Engineer: The target is Group 1 truncated hemoglobin, with this sequence: MMTRWLRYSLLCVLTLSACATTQPRQTLYEELGGQPGIEALVETMLSRIADDPRIVEHFARVNIVMLNERLVQKFCHVADGPCPDTAKSMAQAHQHMAIREDDFNALVEDLNWAMDQRNIPRRTQNRLLARLAAMHGEIVNH

The starting nanobody, numbered sequentially, is: QVQLVESGGGLVQVGGSLRLSCVVSGSVEGYFRIGWYRQAPGKRREMVADILLRGTTAYAGSVKGRFTISRDNAKKTSYLQMNNVKPEDTGVYYCRLVSGKTYWGQGTQVTVSS

Here is the predicted structure of the unmutated complex.
């Protein structure tokens, strides 16, 4: 009776597959609620603009449905969403609006209001605003 | 020239139902937002319901669950289905269209009687 070979306990260490899933950080797109969230945000903002006497007259001859679609595309792209860069078409749209510095500030206020109405977390709001601020020269000067 | 024409108003008994329609005629820059507002005697005009381009709806708390807004873009028409009406629903109902500009209808009277 020589059973010395039964003493190798299978310490199969359960490999803790602690896959540290470095879970990818949520994109801003995902934090905004994806396509539906961005659509709701843009619609809410444009609805607020329609009630804003400071800037509503700039939209009197604008195709607001097309503007809505273009803003959804732009926000999606800026937020790292699955949307193509439409920079050329956005520049063309802005030329027709002739946005001034004072008008830009009013737009940002209406965006902030819309983000609050959509219950977007403050950190997410600040992420979006920071990326849109980087575009400030493109919007004002075009 | 853009015109909004409301119809379907009238007398309705408490707990009854009524369907309002708003037809848009003329050329507009798009049909972004259509809403219904009302003004009761001695009160300010208040929002009742809105429907946005993609079908997102909003309702005043006092009508939520009883009223339904809808739109038919092909017919250039908005509907307000009013169910389980109450005396407080009495007033003039106005259609509002947001395009580039805002357009208002002339209003239709709704009177809820016991």
């Amino acid at each position: 009776m020589m059973t010395r070979w039964l003493r190798y306990s299978l310490l199969c260490v359960l490999t803790l597959s602690a896959c540290a899933t470095t879970q990818p950080r949520q994109t801003l797109y995902e934090e905004l609620g994806g396509q539906p969230g961005i659509e709701a945000l843009v619609e809410t903002m444009l609805s607020r603009i329609a009630d804003d006497p400071r800037i509503v007259e700039h939209f009197a001859r604008v195709n607001i449905v097309m503007l809505n679609e273009r803003l959804v595309q732009k926000f999606c792209h800026v937020a790292d969403g699955p949307c193509p860069d439409t920079a050329k078409s956005m520049a063309q749209a802005h030329q027709h609006m002739a946005i001034r510095e004072d008008d830009f500030n009013a737009l940002v206020e209406d965006l902030n209001w819309a983000m609050d109405q959509r219950n977007i977390p403050r950190r997410t709001q600040n992420r979006l605003l920071a990326r849109l601020a980087a575009m400030h020269g493109e919007i004002v000067n075009h | 020239q853009v015109q909004l024409v409301e119809s379907g108003g009238g007398l309705v008994q408490v707990g009854g139902s009524l369907r309002l329609s708003c037809v848009v005629s003329g050329s507009v820059e798009g049909y972004f937002r259509i809403g219904w507002y009302r003004q009761a005697p001695g009160k300010r005009r208040e929002m009742v319901a809105d429907i946005l381009l993609r079908g997102t709806t909003a309702y005043a708390g006092s009508v939520k669950g009883r009223f339904t807004i809808s739109r038919d873009n092909a017919k250039k028409t908005s509907y307000l289905q009013m169910n389980n009406v109450k005396p407080e629903d009495t007033g003039v109902y106005y259609c509002r269209l947001v395009s580039g500009k805002t357009y208002w209808g002339q209003g239709t009277q709704v009177t809820v009687s016991s």

Analyst: Every structure and every effect on binding here comes from computation, not experiment.

Engineer: What does L53Q do in the binder's CDR2?

Analyst: The design ranks worse. Leu53 rests against target Val65, and with glutamine the complex cannot be modelled reliably. A polar amide probably suits that hydrophobic spot less well.

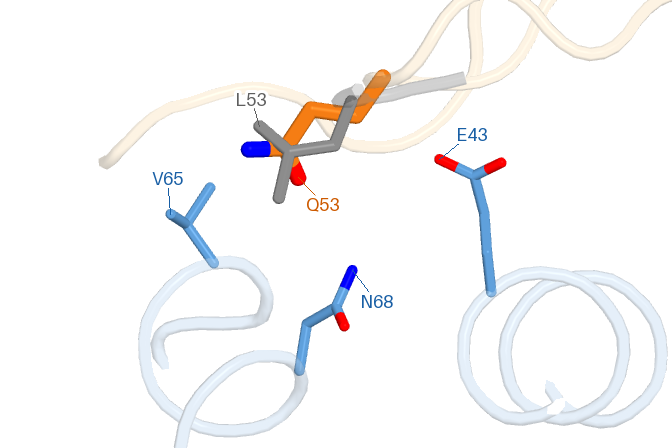
L53Q near target Glu43, Val65 and Asn68, with the old side chain gray, the new one orange and target residues blue. Dashes in these pictures mark polar contacts in a single prediction; the text goes by what most predictions agree on, which may be fewer bonds.

Engineer: How about G30N/T102D, in CDR1 and CDR3?

Analyst: The pair is predicted to impair binding. Binder Gly30 only grazes target Val65, and binder Thr102 grazes target Ala50. The new arrangement is uncertain, and those faint contacts don't explain the loss.

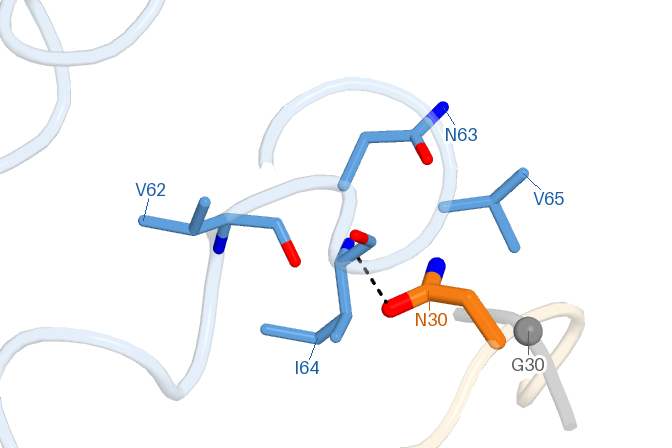
G30N beside target Val62, Asn63, Ile64 and Val65.

Engineer: And R54H/A58I, both in CDR2?

Analyst: That also ranks worse, with no dependable placement of the binder. Its Ala58 has no stable contact, but Arg54 forms salt bridges with target Glu39 and Glu43 and a hydrogen bond to target Asn68. Histidine is shorter and mostly neutral, so losing those links may matter in this template.

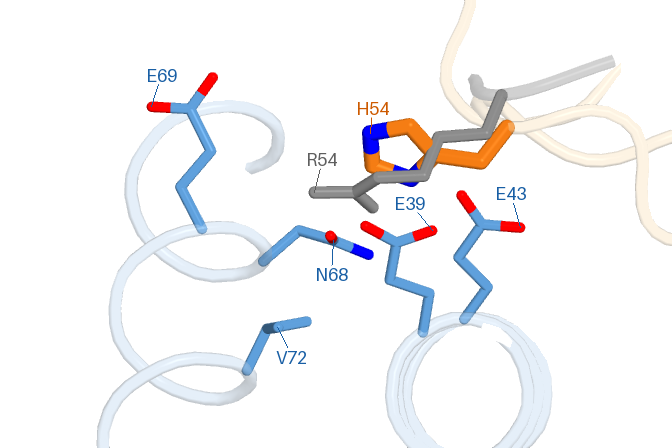
R54H near target Glu39, Glu43 and Asn68.

Engineer: What if we combine R54H/G100D?

Analyst: Predicted binding suffers, and the geometry is again unresolved. Besides removing the arginine, this puts a charge at CDR3's Gly100, which skims a largely hydrophobic target patch including Phe59, Ala60 and Ile64. Either edit could be responsible.

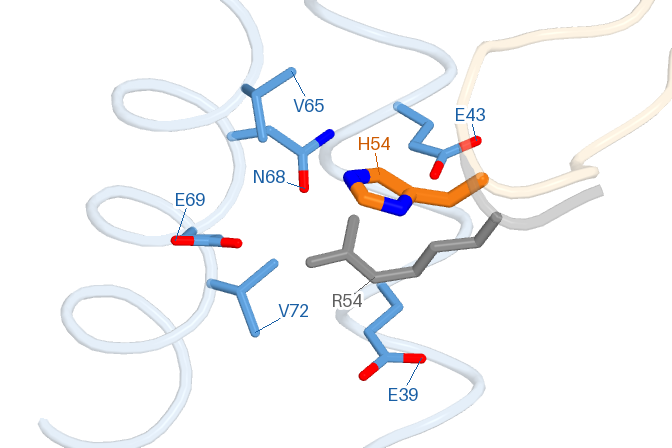
R54H with target Glu39, Glu43, Val65 and Asn68.

Engineer: What comes of G30N/L52T?

Analyst: It ranks better and becomes the template. Binder Asn30 hydrogen-bonds to target Asn63 and leans on Val65, while CDR2's smaller Thr52 loosens leucine's contact with target Glu43. The binder shifts: its Thr102 gains hydrogen bonds to target Ala50 and Asp51, and its Arg33 loses a salt bridge to Asp51. Neither edit can claim the gain alone.

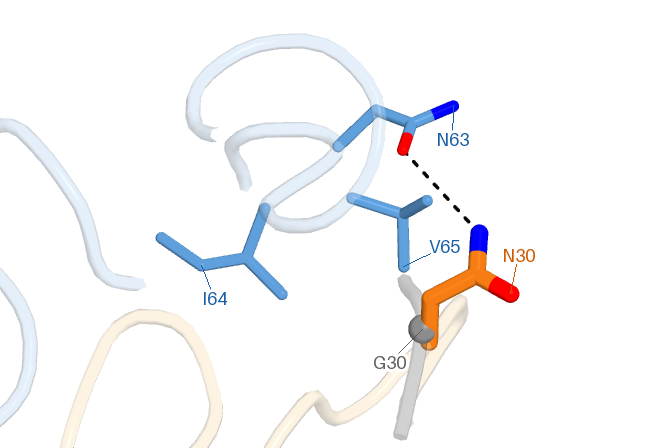
G30N next to target Asn63, Ile64 and Val65.

Engineer: How does A58I/S99G fare on that template?

Analyst: It ranks far worse. Binder Ala58 has no lasting contact, and CDR3's Ser99 only brushes target Ala50 and Ile64. Glycine might make the loop too flexible, but there is no trustworthy model to show it.

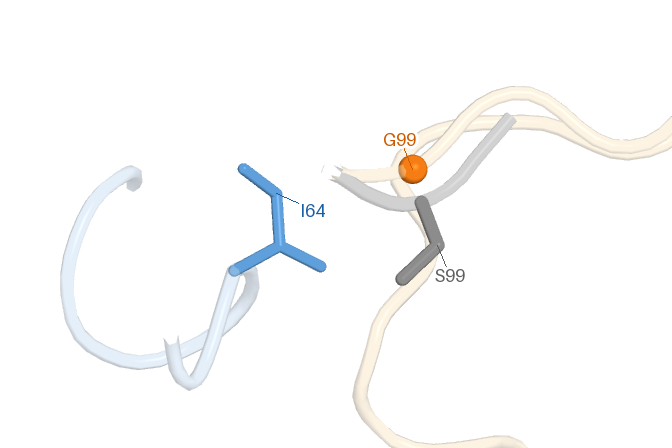
S99G near target Ile64, with the variant overlaid on the earlier design's pose.

Engineer: What about Y31H/F32Y in CDR1?

Analyst: Those are predicted to impair binding severely, leaving the binder's position unclear. Its Tyr31 is peripheral, whereas Phe32 nestles among target Glu43, Leu46, Ser47 and Ile64. Burying a hydroxyl there could be costly, though the histidine may contribute.

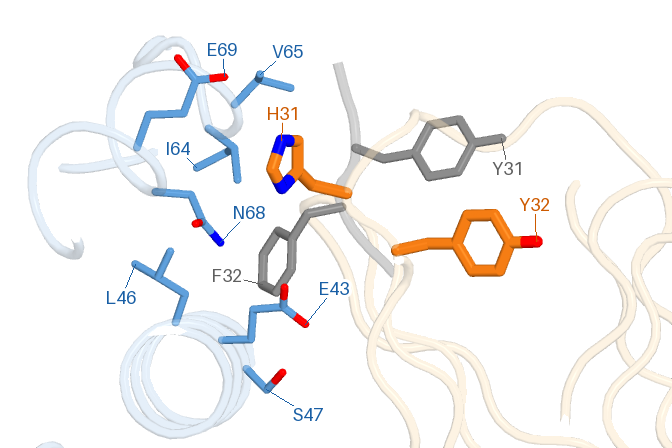
Y31H/F32Y near target Glu43, Leu46, Ser47, Ile64 and Val65.

Engineer: And V98L in CDR3?

Analyst: The design ranks worse. Binder Val98 sits against target Ser47, and leucine keeps that contact while also reaching Ala50. The added contact doesn't explain the drop; perhaps the compact valine fits more comfortably.

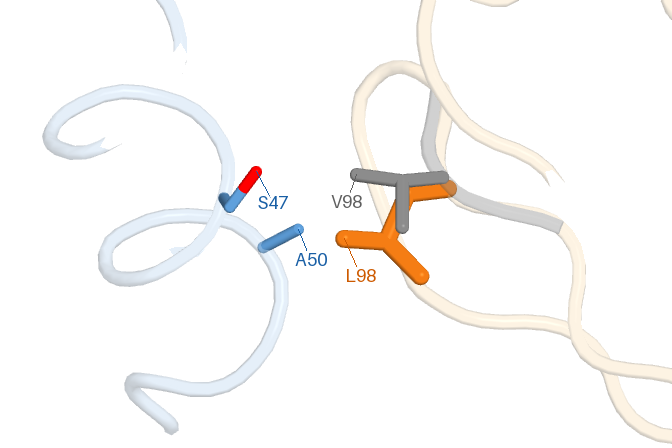
V98L against target Ser47 and Ala50.

Engineer: What happens with R33L/A58I?

Analyst: This pair is predicted to improve binding, so it is the new template. In CDR1, Leu33 replaces arginine's hydrogen bond to target Ser47 with nonpolar contact. Binder Ile58 reaches target Thr44 and Gln117, which alanine does not. The binder moves, and its framework Tyr37 gains a hydrogen bond to target Asp51, while its Arg54 loses one to Asn68. Since A58I also appears in designs that rank worse, its value probably depends on context.

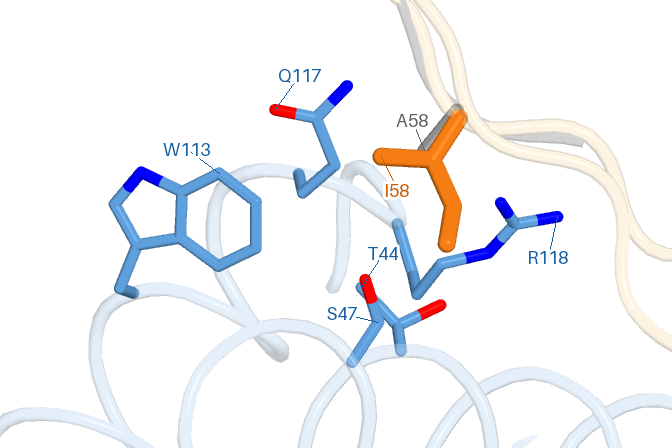
A58I near target Thr44, Trp113 and Gln117, with the old binder overlaid on the new pose.

Engineer: How does R96L/S99R do in CDR3?

Analyst: It ranks far worse and yields no convincing complex. Binder Arg96 lies loosely by target Ser47, Ala50 and Asp51, and binder Ser99 by target Ile64. Removing a positive charge near the aspartate or adding one near the isoleucine could each hurt.

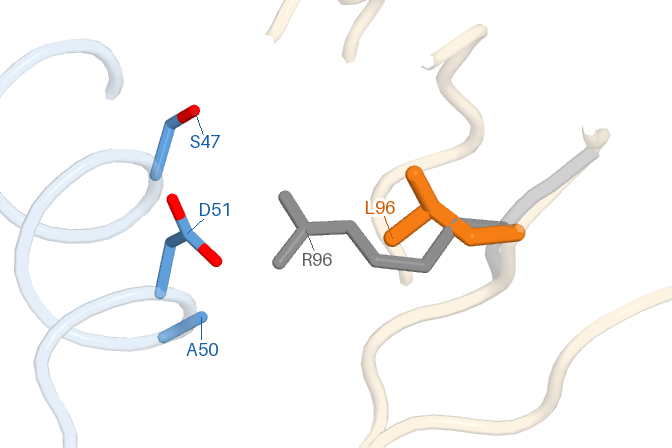
R96L near target Ser47, Ala50 and Asp51, with the variant overlaid on the earlier design's pose.

Engineer: And K101S, in the same loop?

Analyst: The ranking is essentially unchanged, and the template keeps Lys101. Neither side chain makes a persistent contact with the target.

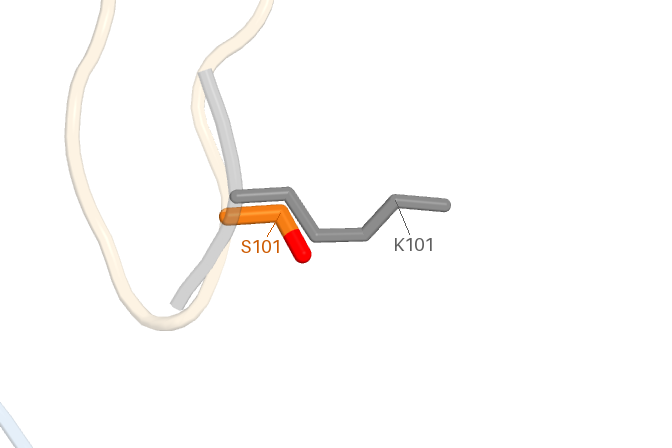
K101S, with no target residue close enough to draw.

Engineer: What does R96W/T102S give?

Analyst: A large predicted loss of binding, with the geometry in doubt. Binder Thr102 only skirts target Ala50, while tryptophan puts a bulky, neutral ring in place of the arginine near target Asp51. Both designs lacking Arg96 fall sharply, suggesting its charge matters, though neither isolates it.

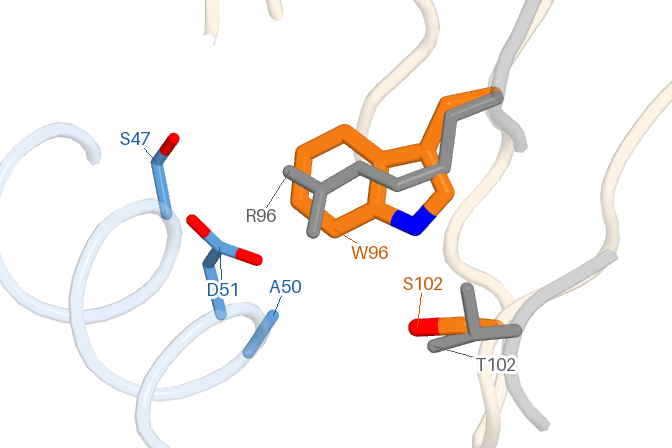
R96W/T102S by target Ser47, Ala50 and Asp51.

Engineer: What about Y31V in CDR1?

Analyst: It ranks better and is carried forward. Binder Tyr31 has no consistent contact in the template, and valine just brushes target Val65. That hardly explains the gain; the smaller residue may help the loop settle.

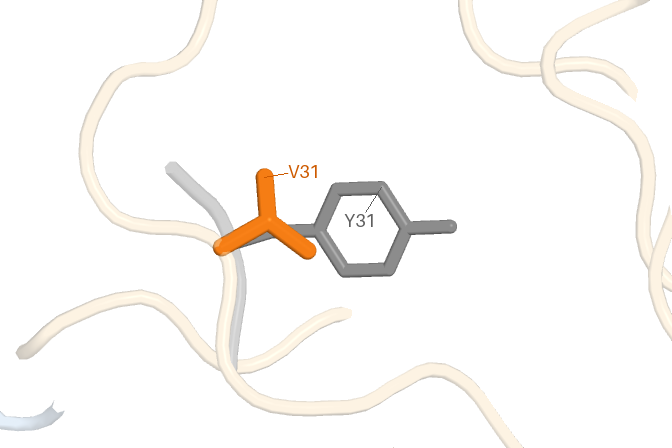
Y31V, with no target residue near enough to show.

Engineer: And T52R in CDR2?

Analyst: That ranks far worse. Binder Thr52 now fits against target Glu43 and hydrogen-bonds to it, whereas arginine only grazes Glu43 and Thr44. Binder Arg96 gains a salt bridge to target Asp51, but binder Met47 loses target Trp113 and binder Asp50 loses its hydrogen bond to target Ser47. Arginine seems too long here, despite its complementary charge.

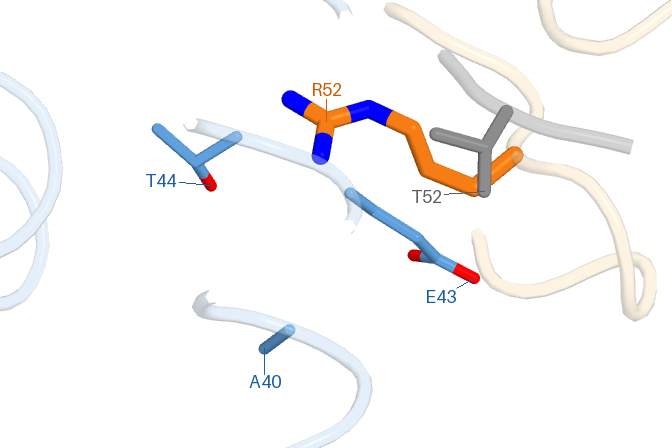
T52R near target Ala40, Glu43 and Thr44.

Engineer: How does R54K/G100F compare?

Analyst: It ranks about level, so the template stays. Binder Lys54 touches target Glu43 without arginine's salt bridge. Binder Phe100 skims target Ala60, as glycine does, and also Val62. The salt bridge may be dispensable by now.

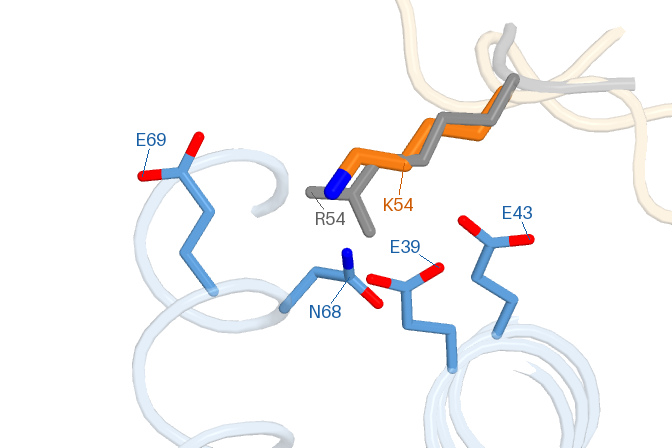
R54K near target Glu39, Glu43 and Asn68.

Engineer: And R54H/T102D?

Analyst: Together they are predicted to improve binding, and both join the template. Binder His54 trades the salt bridge for a hydrogen bond and close contact with target Glu43; position 102 has no stable contact before or after. Binder Leu53 meets target Val65 and binder Arg96 hydrogen-bonds to target Ala50's backbone, although binder Asp50 comes near the like-charged target Asp51. Both edits appear in earlier designs that rank worse, so the shifted interface may be what accommodates them.

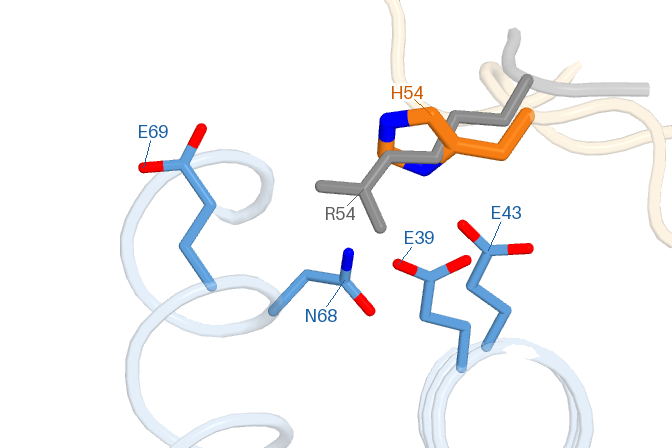
R54H beside target Glu39, Glu43 and Asn68.

Engineer: Which design is best overall?

Analyst: That last one, G30N/Y31V/R33L/L52T/R54H/A58I/T102D, which ranks far better than the start and has a confidently predicted interface: QVQLVESGGGLVQVGGSLRLSCVVSGSVENVFLIGWYRQAPGKRREMVADITLHGTTIYAGSVKGRFTISRDNAKKTSYLQMNNVKPEDTGVYYCRLVSGKDYWGQGTQVTVSS

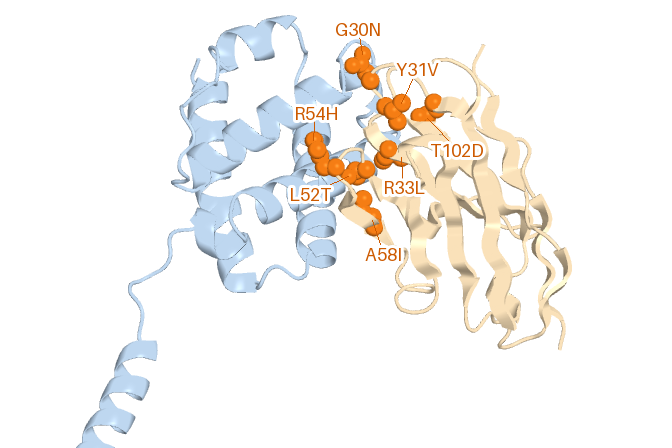
The final complex, with the target pale blue, the binder pale orange and side chains that differ from the start as orange spheres.

Engineer: So what does this target want from a binder?

Analyst: The predictions favor hydrophobic contact across its helices: binder Phe32 against target Leu46 and Ile64, Leu33 against Ser47, Leu53 against Val65, and Met47 and Ile58 against Trp113. Target Glu43 is served by compact hydrogen-bonding side chains, the binder's Thr52, His54 and Thr56. Target Asp51 takes a hydrogen bond from binder Tyr37 and a salt bridge from binder Arg96. Valine is preferred to tyrosine at binder position 31 and to leucine at 98.

The predictions argue against a long arginine at binder position 52 and a polar glutamine at 53. Less certainly, since those edits come in pairs, they also discourage replacing Phe32, Arg96 or Ser99.